# Fitting a helical minibinder to a cupin surface

How can a small helical protein cover a patch of greasy and aromatic side chains while also accommodating the charged groups nearby? That is the problem posed by this site on a cupin domain-containing protein from Aurantimonadaceae, where largely nonpolar strands are bordered by more polar residues.

The target sequence, possibly one domain of the full protein: MKASLSDVLARLLKPSPDSEPADGAEAFAHGSMSLRGCLPKAGHPQTLDQDAIYLVATGHCELMQADDTTALKAGDAVFVRAGAEHRFETTSEDFSAWLVLWGPAGGEAPALPPSVFAAIDA

The starting binder, 64 residues long: SSDLREMLIDLSRTIFALGSEIARRAVAELERTDEDDEDALLDIWEPYIREFGAELEARQRRRQ

Folding the sequences together gives this model.
Amino acid sequence: MKASLSDVLARLLKPSPDSEPADGAEAFAHGSMSLRGCLPKAGHPQTLDQDAIYLVATGHCELMQADDTTALKAGDAVFVRAGAEHRFETTSEDFSAWLVLWGPAGGEAPALPPSVFAAIDA
Amino acid sequence: SSDLREMLIDLSRTIFALGSEIARRAVAELERTDEDDEDALLDIWEPYIREFGAELEARQRRRQ
């Protein structure tokens, strides 16, 4: 399988009745893991079903998570936890990113409470 | 394929740049893996992604 970012992103820009998902065009998937190319739009709050890493490939942006703003430029990576709302701001015209998703839908479960069976007994 | 292994190596060097030890380990293991065994390549890569994600989250918390 070959996946260059430019080839993957070309699928997002084509006029097609079968649009790629909003979280980007898939380069590959393996089990729960997938790699996608994306052109995130500023001002649109979103969540992902899985834990994720954005890797900025070109351009720059600001990412808002939980009231924090992080400036990102090409080569920068940021982790987004499954279900966490985030929003891109101040995106450059050439902004593009890889998106890596992995793990179960809803994210890696937090460690079970140490007393799950005690809770049942209560 | 040689294209997938090379892509995963290149991505490992780029994505894991902040964790250069993770990058070095991932690249070494990918270089030793049969380029035609795509399932093995991706099975190898996923744990490194998870490891780096945890490191990124920790660094992001410390910056706040």

All structures and binding effects described here come from computation, and none has been measured in a laboratory.

The binder meets the target mainly through helices 1 and 3. In helix 1, L4, M7 and L8 gather around target F28, while L11 touches target W98. Helix 3 runs from target H30 and M33 past W102 to F79 and R81. Each mutant is made from the running best, initially this starting design, and compared with it.

## 1. D to E at position 10 and L to F at position 11

Together, these helix 1 substitutions are predicted to strengthen binding. Binder D10 has no steady partner, whereas the longer E10 reaches target L5. Binder F11 lies against target L55 and V100, replacing the leucine's contact with W98. The larger side chains probably cover more nonpolar surface, though neither can be credited alone. Both are carried forward in the new running best.

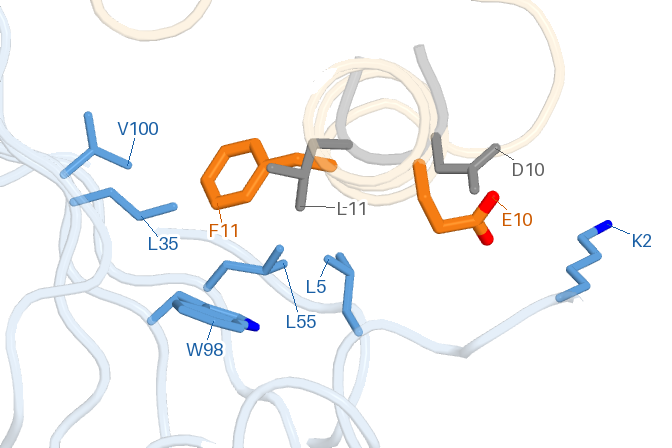
D to E at position 10 and L to F at position 11, with old side chains in gray, new ones in orange, and target residues including L5, L55, W98 and V100 in blue. These views use one predicted model apiece and draw its polar contacts as dashes; only those that persist from model to model count as bonds in the text.

## 2. E to F at position 57

This substitution is expected to reduce affinity sharply. In helix 3, binder E57 rests against target F79 and forms a salt bridge with target R81. Phenylalanine keeps the F79 contact but cannot pair with a charge, and some helix 1 contacts also disappear. An aromatic ring seems a poor trade for the salt bridge, and the running best stands.

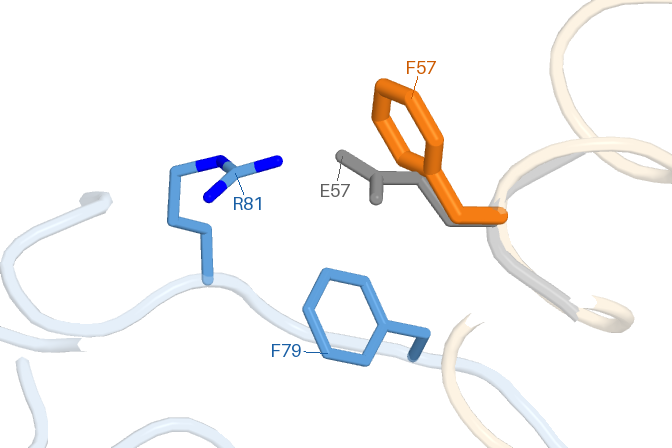
E to F at position 57, beside target F79 and R81.

## 3. F to Y at position 11 and R to D at position 50

The pair is computed to be highly unfavorable and is dropped. In the running best, F11 touches target L55 and V100, while R50 in helix 3 lies along target W102 and pairs with E108. The mutant cannot be placed reliably, so its contacts are unknown. A buried hydroxyl or an acid near target E108 could each be costly.

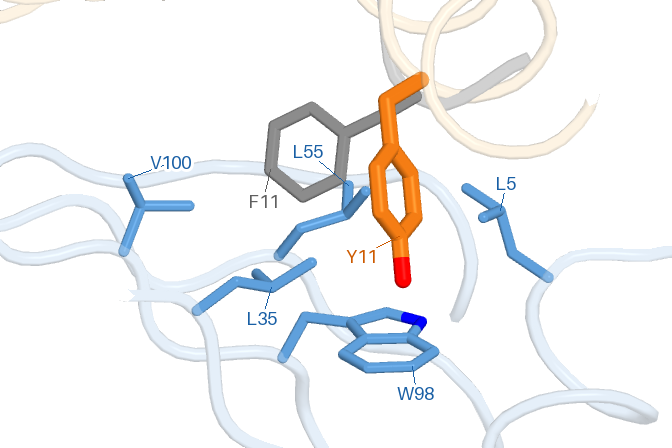
F to Y at position 11, overlaid on the earlier design's pose among target L5, L35, L55, W98 and V100.

## 4. I to L at position 49

Leucine here is predicted to weaken binding. Binder I49, midway along helix 3, touches target I53, V100 and W102. L49 keeps V100 and gains target M33, but loses I53 and W102. Since the two side chains are isomers, shape is a likelier cause than hydrophobicity. The running best is unchanged.

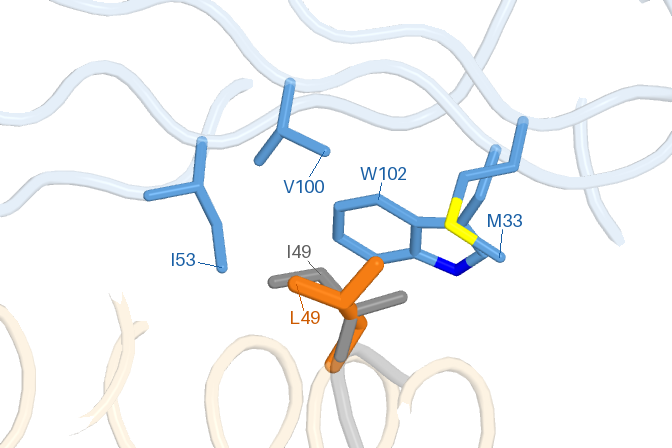
I to L at position 49, with target M33, I53, V100 and W102.

## 5. R to E at position 50 and E to P at position 57

These substitutions are expected to hurt badly and are not kept. Binder E50 still touches target W102, and binder P57 still touches target F79, but the salt bridges to E108 and R81 are gone. Proline may also distort helix 3, which would fit the lost hydrogen bond from binder Q60 to the backbone of target F79. The separate costs cannot be untangled.

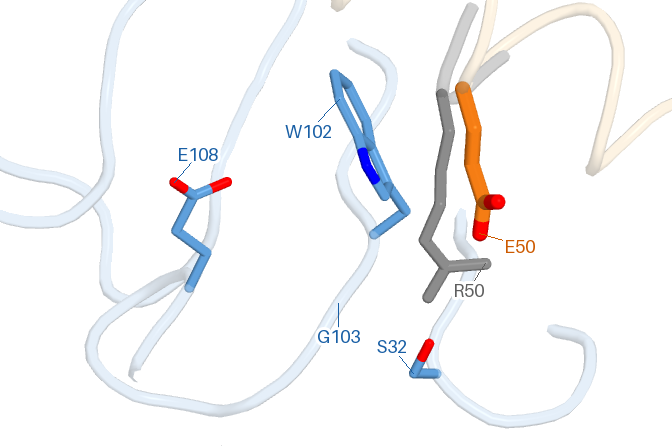
R to E at position 50, near target W102 and E108.

## 6. I to V at position 49

Valine is expected to enhance affinity, and this mutant becomes the running best. Binder V49 exchanges target I53 for M33 while retaining V100 and W102. Leucine also reaches M33, but it gives up W102. A plausible reading is that this spot suits a side chain branched close to the backbone, as isoleucine and valine are, with the smaller one fitting more easily.

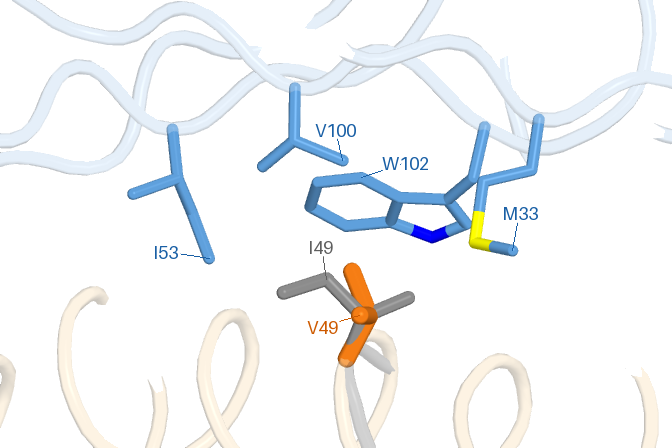
I to V at position 49, among target M33, I53, V100 and W102.

## 7. L to Y at position 42 and P to R at position 47

Binding is predicted to weaken with this helix 3 pair, so neither is retained. Binder Y42 meets target F28, H30 and M33, just as leucine does, and position 47 has no steady partner before or after. Elsewhere contacts shift, with target F28 losing binder L4 and gaining binder F11. Either substitution might alter how the helices sit.

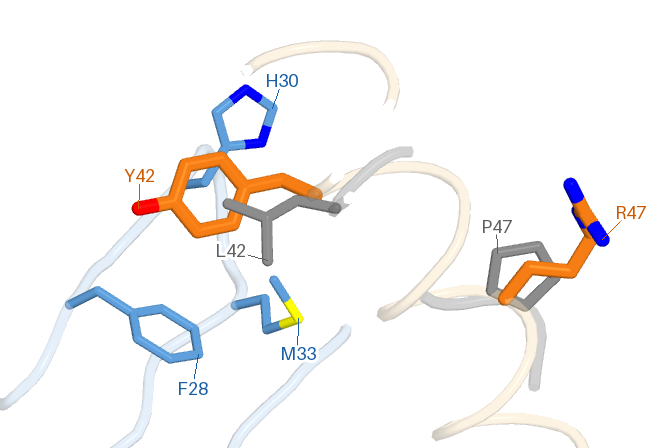
L to Y at position 42 and P to R at position 47, with target F28, H30 and M33.

## 8. D to E at position 3 and E to R at position 46

This combination is computed to be strongly unfavorable and is discarded. In helix 1, binder D3 has no steady contact, and E3 only grazes target R11. In helix 3, R46 keeps the glutamate's contact with target M33 and adds a hydrogen bond to the backbone of target H30. Binder M7 loses target L35, but the contacts do not explain so large a penalty.

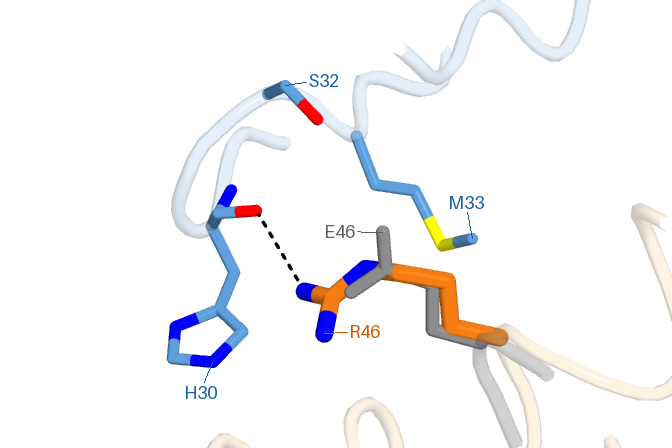
E to R at position 46, near target H30, S32 and M33.

## 9. E to R at position 46

On its own, the arginine is expected to hurt, though less than the preceding pair. Binder R46 retains target M33 and hydrogen-bonds to target H30, as binder D39 now does too. Added hydrogen bonds need not pay, since polar groups must shed water to form them, but the cause here is unclear. E46 stays.

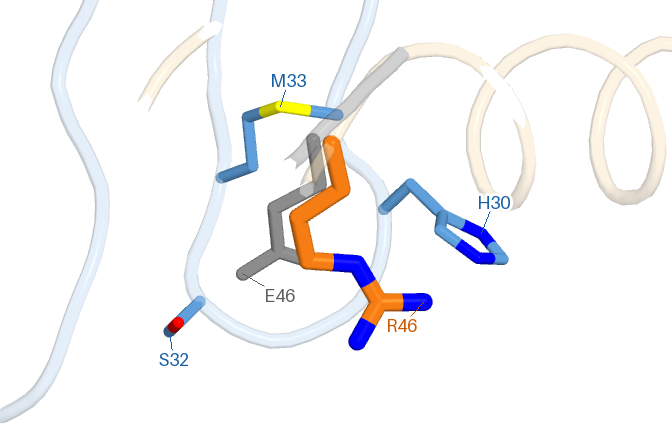
E to R at position 46, shown with target H30, S32 and M33.

## 10. F to A at position 11 and D to E at position 43

These substitutions are expected to reduce affinity greatly. In the current running best, F11 nestles against target L35, L55 and W98, whereas A11 only brushes L55. In helix 3, binder E43 preserves the aspartate's hydrogen bond to target H30. The space left by the ring is thus the likelier cause, although it is not tested alone. Neither substitution goes forward.

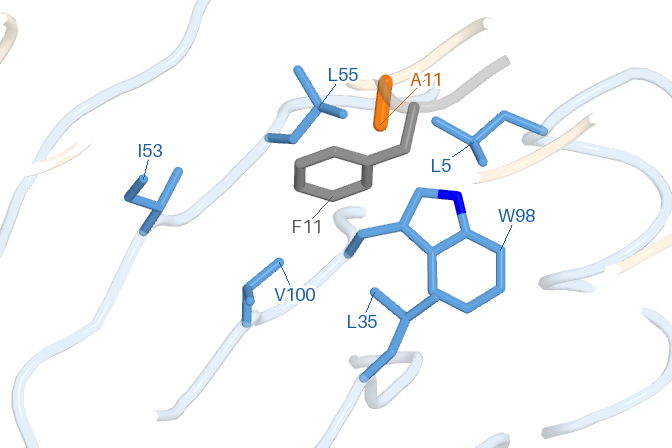
F to A at position 11, facing target residues including L35, L55 and W98.

## 11. D to N at position 43 and E to V at position 57

This mutant is predicted to weaken binding severely and is set aside. In the running best, D43 hydrogen-bonds to target H30 and E57 pairs with target R81. With both acids neutralized, no dependable bound arrangement emerges. Loss of the salt bridge would agree with mutant 2, but the asparagine may contribute too.

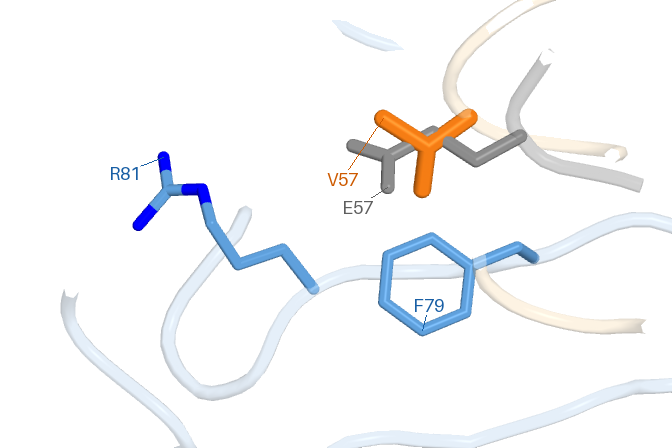
E to V at position 57, with target F79 and R81.

## 12. G to Y at position 53 and L to W at position 56

The two aromatic residues are computed to be very unfavorable, leaving the running best in place. In helix 3, binder G53 lies just within reach of target I53, F79 and W102, while binder L56 touches target I53 and A77. The mutant yields no trustworthy complex. The helix may simply pass too close to the target to fit these rings.

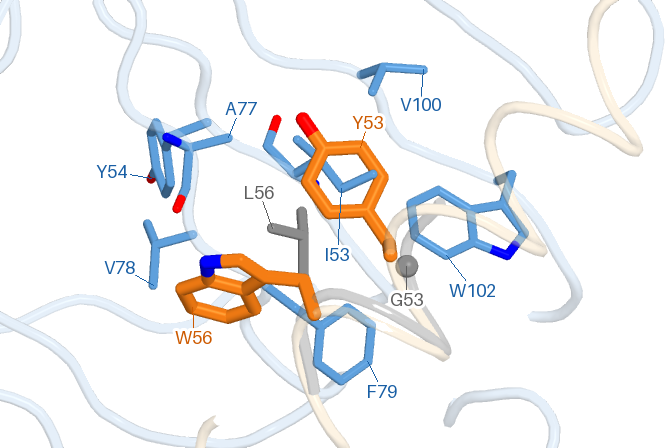
G to Y at position 53 and L to W at position 56, overlaid on the earlier design's pose near target I53, A77, F79 and W102.

## 13. F to S at position 52 and Q to E at position 64

This pair is expected to reduce affinity and is not adopted. Position 52, in helix 3, only skims target I53 with either side chain. At the binder's tail, Q64 hydrogen-bonds to target D68, whereas E64 puts a negative charge beside that acid. Repulsion is a reasonable explanation, though serine could also destabilize the helix.

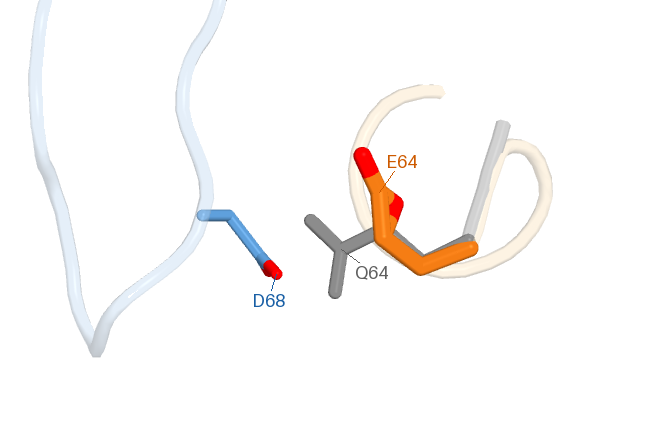
Q to E at position 64, next to target D68.

## 14. L to Y at position 42

Tyrosine alone is predicted to weaken binding markedly, so L42 remains. Both side chains touch target F28, H30 and M33, but in the mutant binder V49 loses target V100. The bulkier ring may nudge helix 3 out of place. The milder penalty in mutant 7 suggests that replacing binder P47 partly offsets the cost.

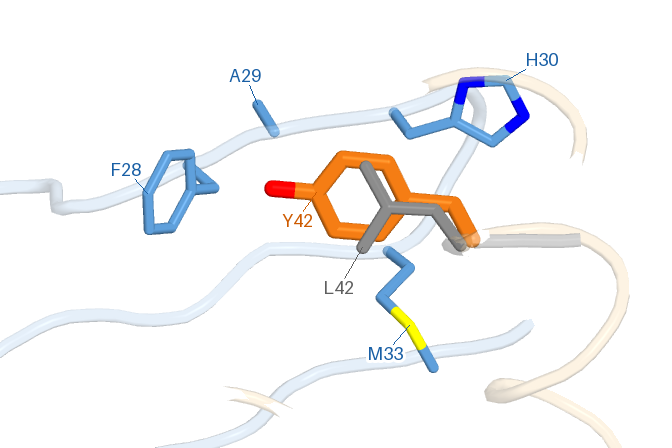
L to Y at position 42, against target F28, A29, H30 and M33.

## 15. L to M at position 8

Though chemically modest, this helix 1 substitution is expected to hurt substantially. Binder M8 touches target F28 as leucine does, yet binder M7, E10 and L42 lose target L5 or other partners: L35 for M7, L5 for E10 and M33 for L42. Branched leucine may brace the interface better than flexible methionine. The running best keeps L8.

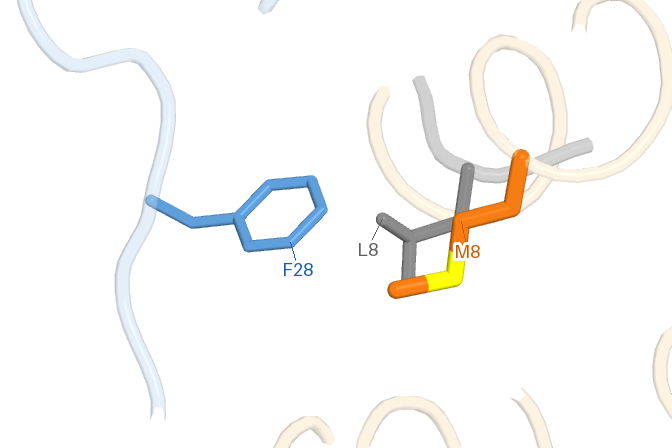
L to M at position 8, beside target F28.

## 16. E to M at position 10

Methionine is computed to be unfavorable here. Binder E10 touches target S4 and L5, while M10 reaches only L5, and binder M7 and I15 lose target L35 and I53, respectively. A polar tip may suit the neighborhood of the serine better. E10 is retained.

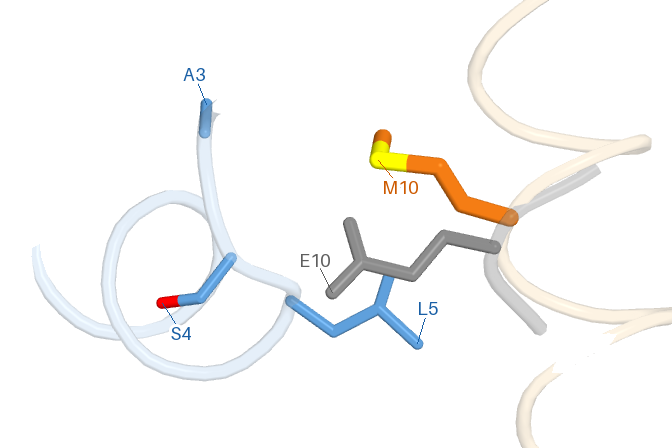
E to M at position 10, near target A3, S4 and L5.

## 17. L to D at position 56

Aspartate is predicted to weaken binding by a wide margin and is not kept. Binder L56 covers target I53 and A77, whereas D56 leaves both and touches target F79. Binder V49 also loses target V100. A carboxylate probably pays heavily for shedding water against this nonpolar surface.

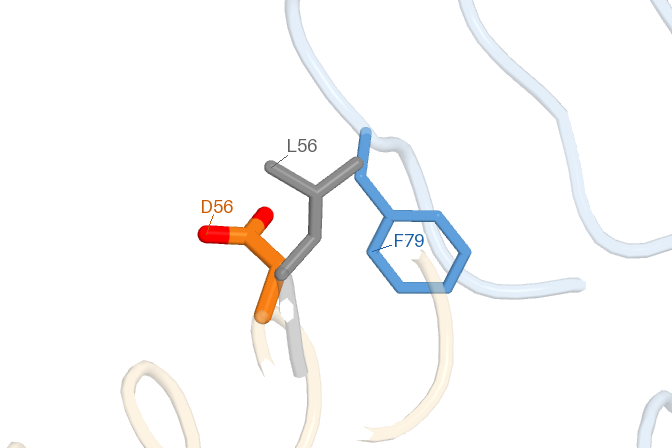
L to D at position 56 near target F79, with the old binder overlaid on the new pose.

## The resulting design and what this target wants

The overall best is mutant 6: SSDLREMLIEFSRTIFALGSEIARRAVAELERTDEDDEDALLDIWEPYVREFGAELEARQRRRQ

It carries D to E at position 10, L to F at position 11 and I to V at position 49. Together these are predicted to strengthen binding greatly over the start, and the interface is modelled with confidence.

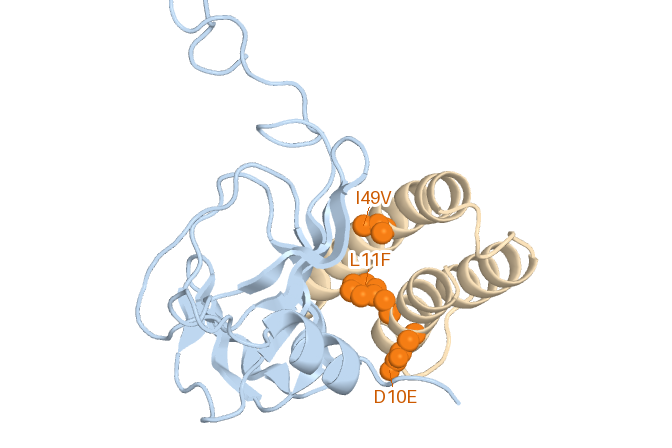
The whole final complex, with the target in pale blue, the binder in pale orange, and side chains that differ from the start as orange spheres.

The predictions favor a closely fitted nonpolar core. On helix 1, that means leucine at position 8 against target F28, and phenylalanine at 11 against target L35, L55 and W98, accompanied by glutamate at 10. On helix 3, it means leucine at 42 and 56, and compact valine at 49 against target M33, V100 and W102.

Around that core, they favor complementary polar partners, most clearly binder E57 with target R81. Binder R50 with target E108 and binder Q64 with target D68 also look worth keeping, though that evidence comes from paired substitutions. At binder position 46, glutamate is preferred to arginine.

They disfavor broken salt bridges, an acid at binder position 56, tyrosine at 42, leucine at 49, methionine at 8 or 10, and large rings at 53 and 56 together. Shrinking F11 or placing an acid beside target D68 also appears risky. On this surface, predicted affinity seems to depend more on shape and charge matching than on added bulk or extra hydrogen bonds.